# Nanobody replacements against shikimate kinase

The target is shikimate kinase from Campylobacter iguaniorum.

Target sequence: MSTQNIVLSGFMGSGKSTIAKALATNLDKFMLDCDYILEGFNAMKAKDMRAKFGDLAFKISQEKMFLFLKNSVKNSVIATGGNMHWLSLNELGVNFYLKTSFETIIDRLSKDKNELEKRPIFQDMQKACKLHVQTQDKFSQMADFTIVTDDKSIELVKDEILNLIKEKL

Starting nanobody, numbered sequentially along the chain: EVQLQASGGGLVQAGGSLRLSCAASRSNLRFYVPGWYRQAPGKQRELVASIGILDSTNYPDSVKGRFAISRDNAENTVYLQMNSLKPEDTAVYYCNTEYDDFNSFWGQGTQVTVSS

Modelled complex:
């Protein structure tokens, strides 16, 4: 238990990276952001990788990273990618699913135009909503804990997770 | 478009084993994320196994340790080995594969019945 990773999962725009940074600081642990790891591995942004080499190549790089994290990384806070629902994220450590309604995600993204532009899926809101619905069960099935983030501050979500770590782990 | 054909279902005693096969044609399965799902009467369809492009596997707790998914690239076929079967495993089993974020392709189901 003391060497297990703390894993944050959830749809794009659910706040995984922000919450992971706050948790890692509080727990005095390294924070690993899967999007940045992939960006380093592929030497380009995720949207450019998909556009240039297609979905298959991107999925292969995601699975390579997943196997590396599973086999080689301990005692860290891991922010997973919002489209990694097809991988067994609970094998990376204790998995906290940040459950965020689609409406809340859109509201958060509308306040930061740079975040919206980083994620091409949100250029088609109907597709984004469909994907959110389709992946919700997969994230939920892998969750050790589900944290609803709607109407909560970053600090409240962080504190809720920290309390669960103290009480249940 | 990939065509999937599932087979290997049947009647088996509790504690027994079955091996399901999902043969693919018109495309090469090794470039996809195939999976097995099951649906019992009155229940939602649920994932029981999937296998990634690099052979990482994913199982729900209800079947972990009892079911094993595998792939045979030479036969373009995905298998589900089901051991220690229980009456609650009774369902129609479907194979699928994902070919992009929004779409999957499904085979016809095969019935598995586990008697006590």

All structures and effects on binding are computed predictions, plausible but never measured.

## L54Y/S56K

The candidate L54Y/S56K comes out behind the starting design in the prediction. In the binder's CDR2, Leu54 rests against target Glu63, Lys64 and Leu67, while Ser56 hydrogen-bonds to Glu63 and touches Phe66. Both replacements add bulk and may crowd this helical surface, but the candidate cannot be placed reliably, so its contacts are unknown.

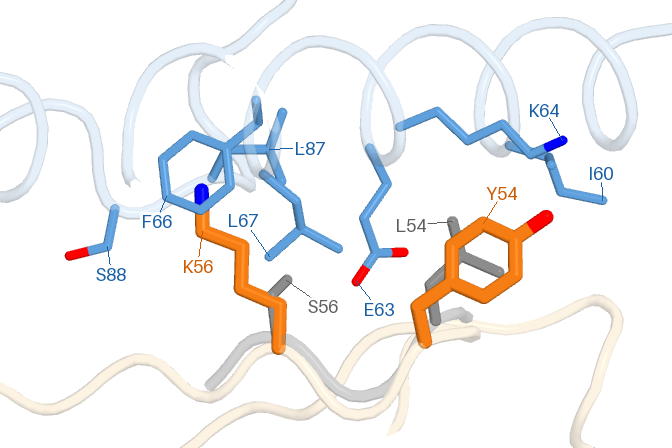
L54Y/S56K is laid onto the earlier pose near target Glu63, Lys64, Phe66 and Leu67, with old side chains gray, new ones orange and target residues blue. Here and below, any dashes link polar atoms that lie close in one sampled model; only those that persist from model to model count as bonds in the text.

## I53L/D100A

With I53L/D100A, the prediction falls behind the start. Binder Ile53 lies against target Leu56, Lys59 and Ile60, and Asp100 in CDR3 grazes target Asp55. No dependable pose emerges. The old contacts do not explain the setback, since leucine stays hydrophobic and alanine removes an acid near another acid.

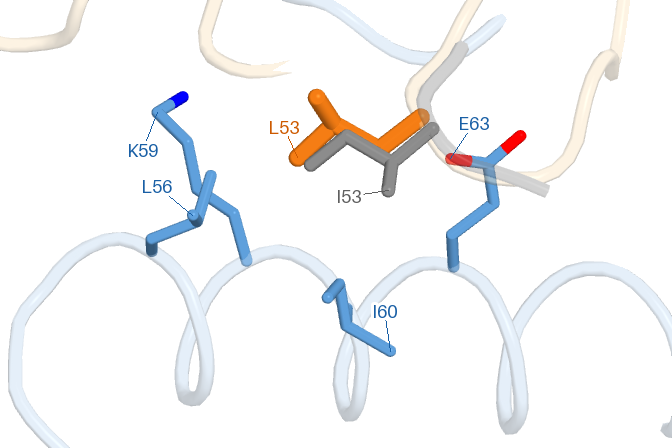
I53L is shown with target Leu56, Lys59, Ile60 and Glu63.

## G52K/L54E

The prediction puts G52K/L54E behind the start. Binder Gly52 sits just within reach of target Glu63 and Trp86, where lysine may lack room. Glutamate at 54 would trade leucine's nonpolar packing for a negative charge beside Glu63. Either could be responsible, and the candidate's placement is uncertain.

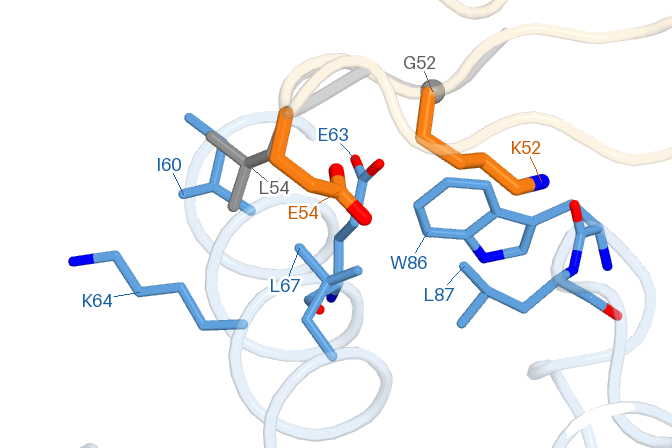
G52K/L54E is laid onto the earlier pose near target Glu63, Lys64, Leu67 and Trp86.

## R30E

R30E comes out ahead in the prediction and becomes the running best. This CDR1 replacement reverses a charge, but neither side chain keeps a lasting contact with the target. Elsewhere, binder Phe102 loses its packing against target Leu131. The contacts do not account for the gain.

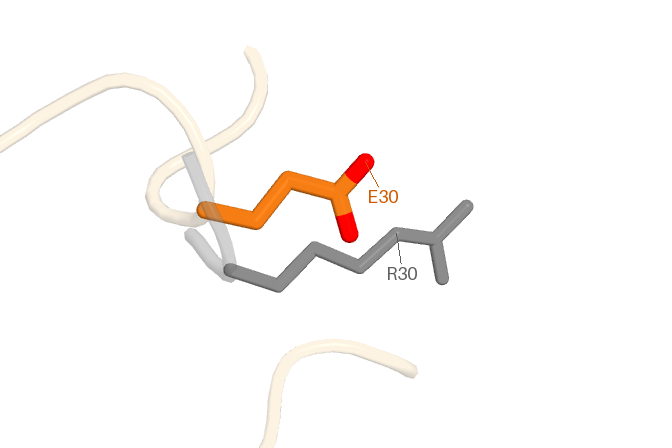
R30E is shown with no target residue near enough to draw.

## N58M/F102W

N58M/F102W lands far behind the running best in the prediction. Binder Asn58 in CDR2 touches target Ser88, and Phe102 in CDR3 lies against target Ile121 and Lys127. Methionine removes a polar amide and tryptophan enlarges the ring. Either might fit poorly, but the candidate has no trustworthy pose to examine.

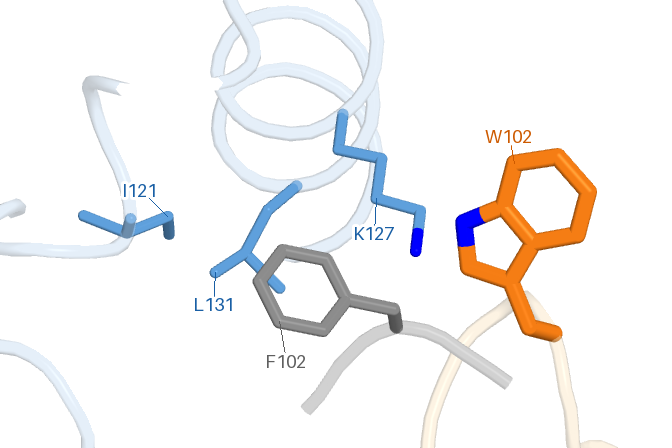
F102W is laid onto the earlier pose beside target Ile121, Lys127 and Leu131.

## I53D/T57Q

For I53D/T57Q, the predicted result is far behind the running best. Aspartate would put a charge where binder Ile53 meets the nonpolar target residues Leu56 and Ile60, a plausible cost. Binder Thr57 only brushes target Ser88, though its replacement may also matter. The new contacts remain unresolved.

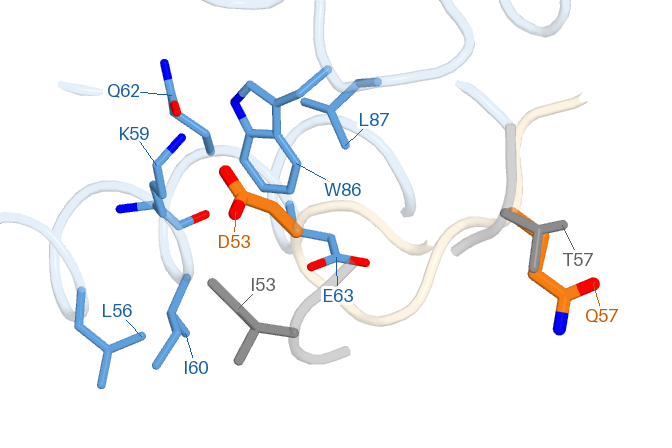
I53D/T57Q is laid onto the earlier pose near target Leu56, Lys59, Ile60 and Trp86.

## S50D/N58T

S50D/N58T trails the running best by a wide margin in the prediction. Binder Ser50 lightly touches target Trp86, and Asn58 sits against target Ser88. A carboxylate beside the aromatic ring, or a branched threonine at 58, may suit this target loop poorly. No reliable arrangement is found for the complex.

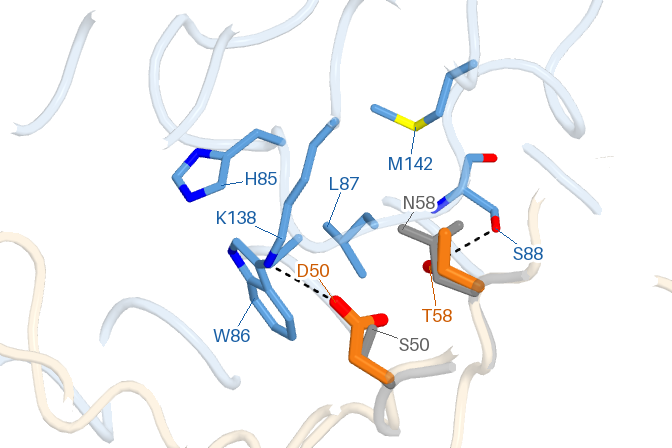
S50D/N58T is shown with target His85, Trp86, Ser88 and Met142.

## N58R/S104E

N58R/S104E moves ahead in the prediction, and both replacements join R30E in the running best. Where Asn58 meets only target Ser88, Arg58 also lies against Trp86 and Met142 and hydrogen-bonds to the His85 backbone. In CDR3, Ser104 has no persistent partner, whereas Glu104 forms a salt bridge with target Lys138. Longer side chains apparently reach polar groups that the shorter ones miss, although their separate contributions are unknown.

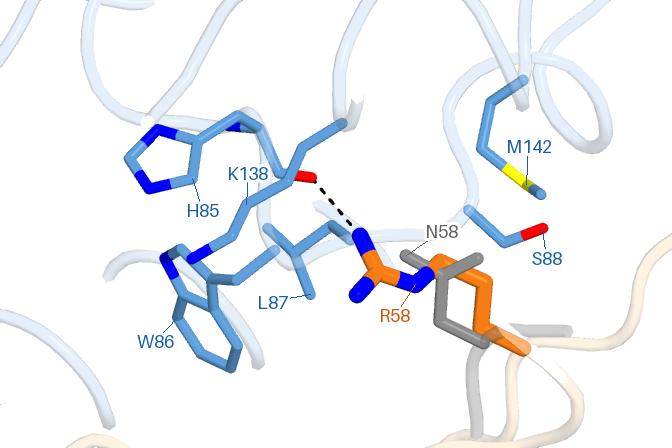
N58R is shown with target His85, Trp86, Ser88, Lys138 and Met142.

## V33L/F102W

The candidate V33L/F102W finishes behind the running best in the prediction. In CDR1, Leu33 keeps valine's contact with target Trp86 and adds Lys59. Binder Phe102 now touches target Ile121, Lys127 and Leu131, of which tryptophan retains only Ile121. Binder Arg58 gains a hydrogen bond to the target Lys138 backbone but leaves Trp86, and Ser56 leaves target Phe66. The lost packing may outweigh the additions.

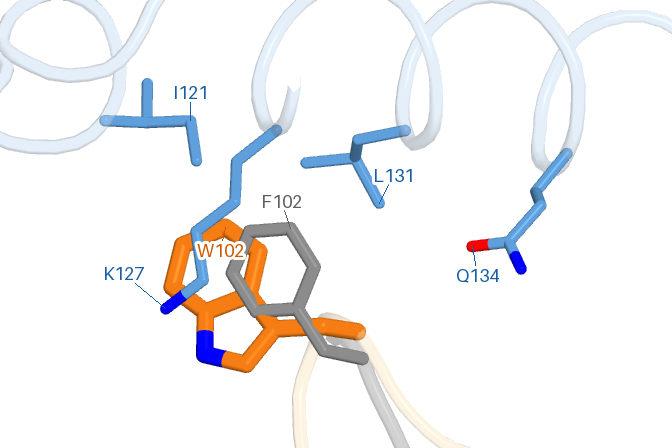
F102W is shown with target Ile121, Lys127, Leu131 and Gln134.

## S56K

S56K alone drops far behind the running best in the prediction. Binder Ser56 hydrogen-bonds to target Glu63 through both backbone and side chain. Lysine could in principle pair with that glutamate, yet the candidate finds no convincing pose. The site probably favors a compact hydroxyl over a long, flexible cation.

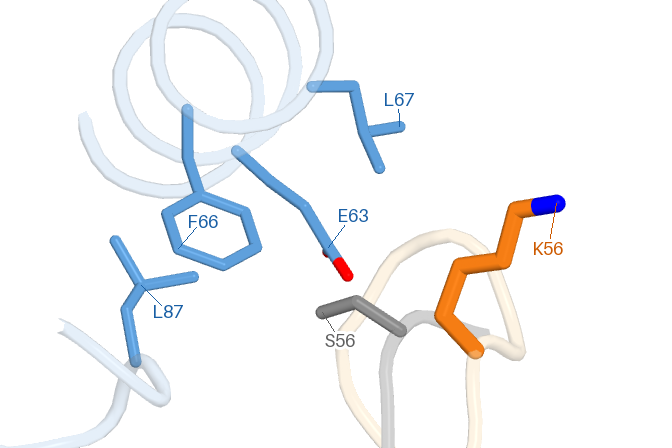
S56K is shown with target Glu63, Phe66, Leu67 and Leu87.

## Y99R/D100T

Y99R/D100T comes out about level in the prediction, so the running best is unchanged. In CDR3, Tyr99 has no stable target contact and Arg99 only skims target Lys59, while Thr100 meets target Asp55 more fully than aspartate does. Binder Tyr32, Glu98 and Phe102 gain contacts with target Leu56, His85 and Met12, respectively. Binder Phe31 and Phe102 lose target Leu56 and Lys127, and binder Lys64 loses its salt bridge to target Glu91. These shifts appear to cancel.

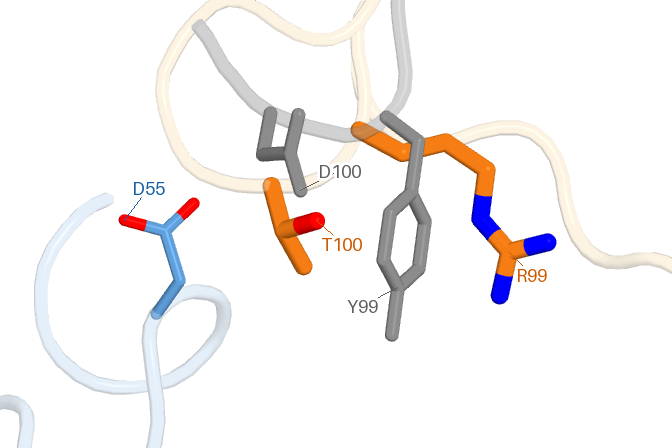
Y99R/D100T is shown with target Asp55.

## I53A/S56N

The prediction leaves I53A/S56N far behind the running best. Alanine removes most of the side chain that covers target Leu56, Lys59 and Ile60, and asparagine substitutes a larger amide for the hydroxyl bonded to target Glu63. Both could loosen the modelled CDR2 contact, though the candidate's position is too uncertain to tell.

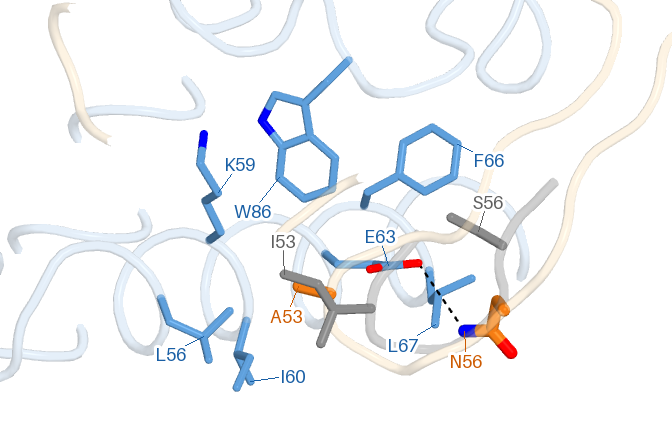
I53A/S56N is shown with target Leu56, Ile60, Glu63 and Phe66.

## Y99G/F102N

Y99G/F102N pulls ahead in the prediction and is carried forward. Unlike tyrosine, Gly99 makes faint contact with target Asp55 and Lys59. Asn102 gives up phenylalanine's packing against target Ile121 and Lys127, keeps Leu131, hydrogen-bonds to Lys59 and makes a backbone hydrogen bond with Gln134. Binder Glu98 gains a hydrogen bond to target His85 and Glu104 settles against Gln134, while Asp101 loses its salt bridge to target Arg50. Together, a flexible glycine and a small amide may let CDR3 fit this polar surface better.

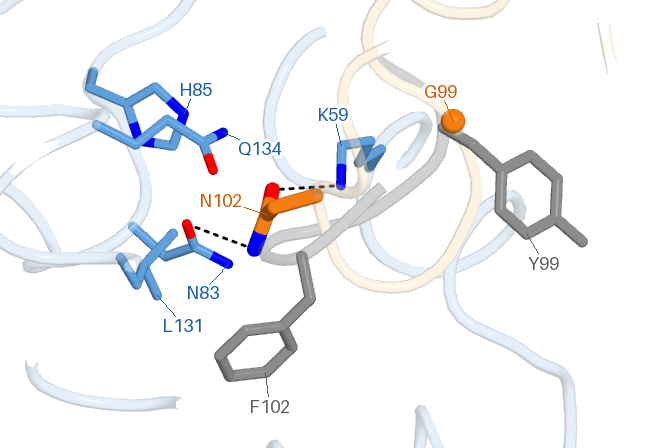
Y99G/F102N is shown near target Lys59, Asn83, His85, Leu131 and Gln134, with the old binder laid onto the new pose.

## I53L/D100A

On the current background, I53L/D100A comes out ahead in the prediction and becomes the running best. Leu53 preserves isoleucine's contacts with target Leu56, Lys59, Ile60 and Glu63. Binder Asp100 now sits close to the like-charged target Asp55, whereas Ala100 nestles against Asp55 and Leu56. Binder Glu98 gains packing against target His85 and a salt bridge with Lys59, which loses its hydrogen bond to binder Asn102.

The same pair falls behind on the starting design. The intervening replacements may have created a charge repulsion for alanine to relieve, although neither member of the pair is tested alone.

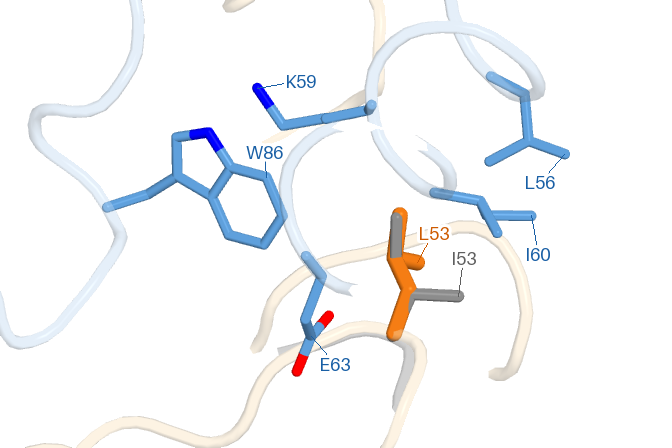
I53L is shown with target Leu56, Lys59, Ile60, Glu63 and Trp86.

## L54H/N102Y

L54H/N102Y ends far behind the running best in the prediction. Binder Leu54 fits against target Ile60, Glu63, Lys64 and Leu67, and Asn102 now hydrogen-bonds to target Asn83. Histidine is more polar than leucine and tyrosine much larger than asparagine, so both sites may be disturbed. The candidate lacks a well-defined pose.

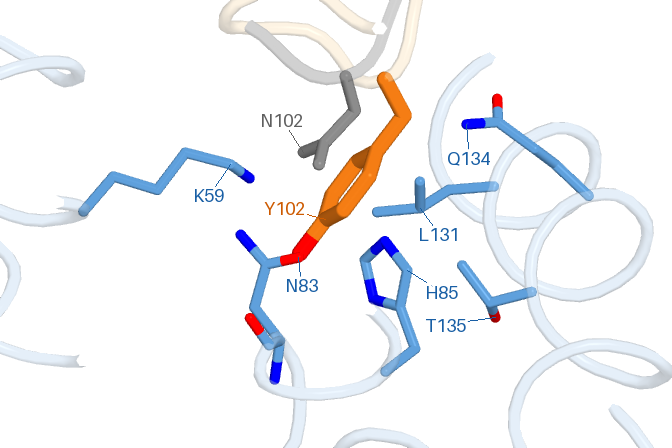
N102Y is laid onto the earlier pose near target Asn83, His85, Leu131 and Gln134.

## S56K

Applied to the present running best, S56K comes out far behind in the prediction. Binder Ser56 still bonds to target Glu63 and touches Phe66, and the lysine candidate again cannot be positioned with confidence. The repeat suggests a local requirement that the CDR3 changes do not relax.

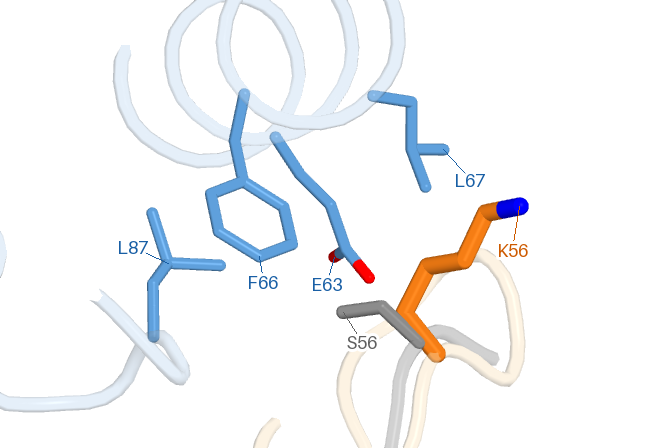
S56K is laid onto the earlier pose beside target Glu63, Phe66, Leu67 and Leu87.

## L53Q/L54F

The prediction places L53Q/L54F far behind the running best. The two binder leucines cover the target helix from Leu56 to Leu67. Glutamine brings polarity to a largely nonpolar contact, and phenylalanine's rigid ring may fit less well than leucine. With no credible pose, the cause remains open.

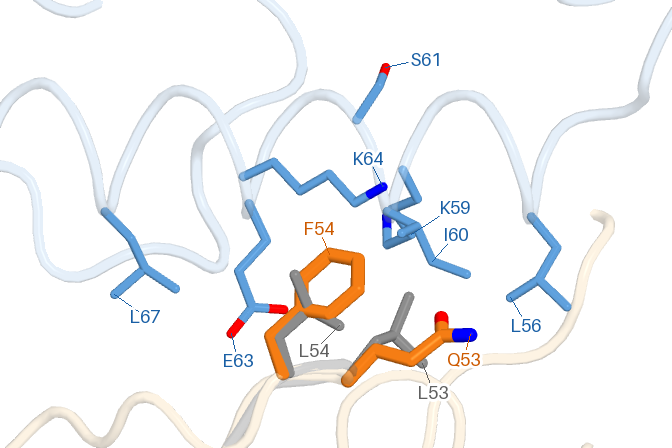
L53Q/L54F is laid onto the earlier pose near target Leu56, Ile60, Glu63, Lys64 and Leu67.

## R30E/I53L/N58R/Y99G/D100A/F102N/S104E

The overall best design carries these replacements and comes out far ahead of the start in the prediction, with a confidently modelled interface.

Final sequence: EVQLQASGGGLVQAGGSLRLSCAASRSNLEFYVPGWYRQAPGKQRELVASIGLLDSTRYPDSVKGRFAISRDNAENTVYLQMNSLKPEDTAVYYCNTEGADNNEFWGQGTQVTVSS

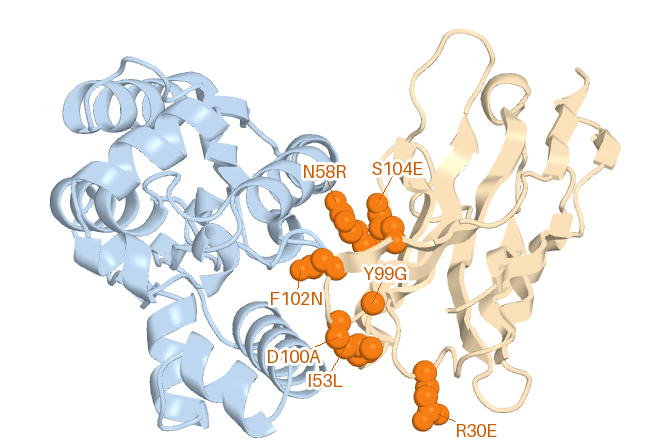
The final complex shows the target in pale blue and the binder in pale orange, with side chains that differ from the start as orange spheres.

The predictions favor a CDR2 closely fitted to the target helix around Glu63: a branched aliphatic side chain at binder position 53, leucine at 54 and serine at 56, each with a backbone hydrogen bond to Glu63. Binder Phe31 and Val33 add nonpolar contacts with target Leu56 and Trp86, and framework Leu47 makes a backbone hydrogen bond with target Gln141. At 58, the favored design has a long hydrogen-bond donor, arginine, reaching the target backbone at His85 and Lys138.

In CDR3, the predictions favor glutamates at 98 and 104 facing target Lys138, with Glu98 also pairing with target Lys59. Between them lie small, uncharged residues: glycine at 99, alanine at 100 and asparagine at 102. The preferences from 99 to 104, like that at 58, rest on paired replacements and may depend on background. Binder Glu30 is favored without a contact to explain it.

Candidates fare poorly in the predictions when they include lysine at 56, a polar or very small residue at 53, an aromatic or acidic residue at 54, added charge at 50 or 52, or tryptophan or tyrosine at 102. Of these, only lysine at 56 is tested alone, making it the clearest replacement to avoid.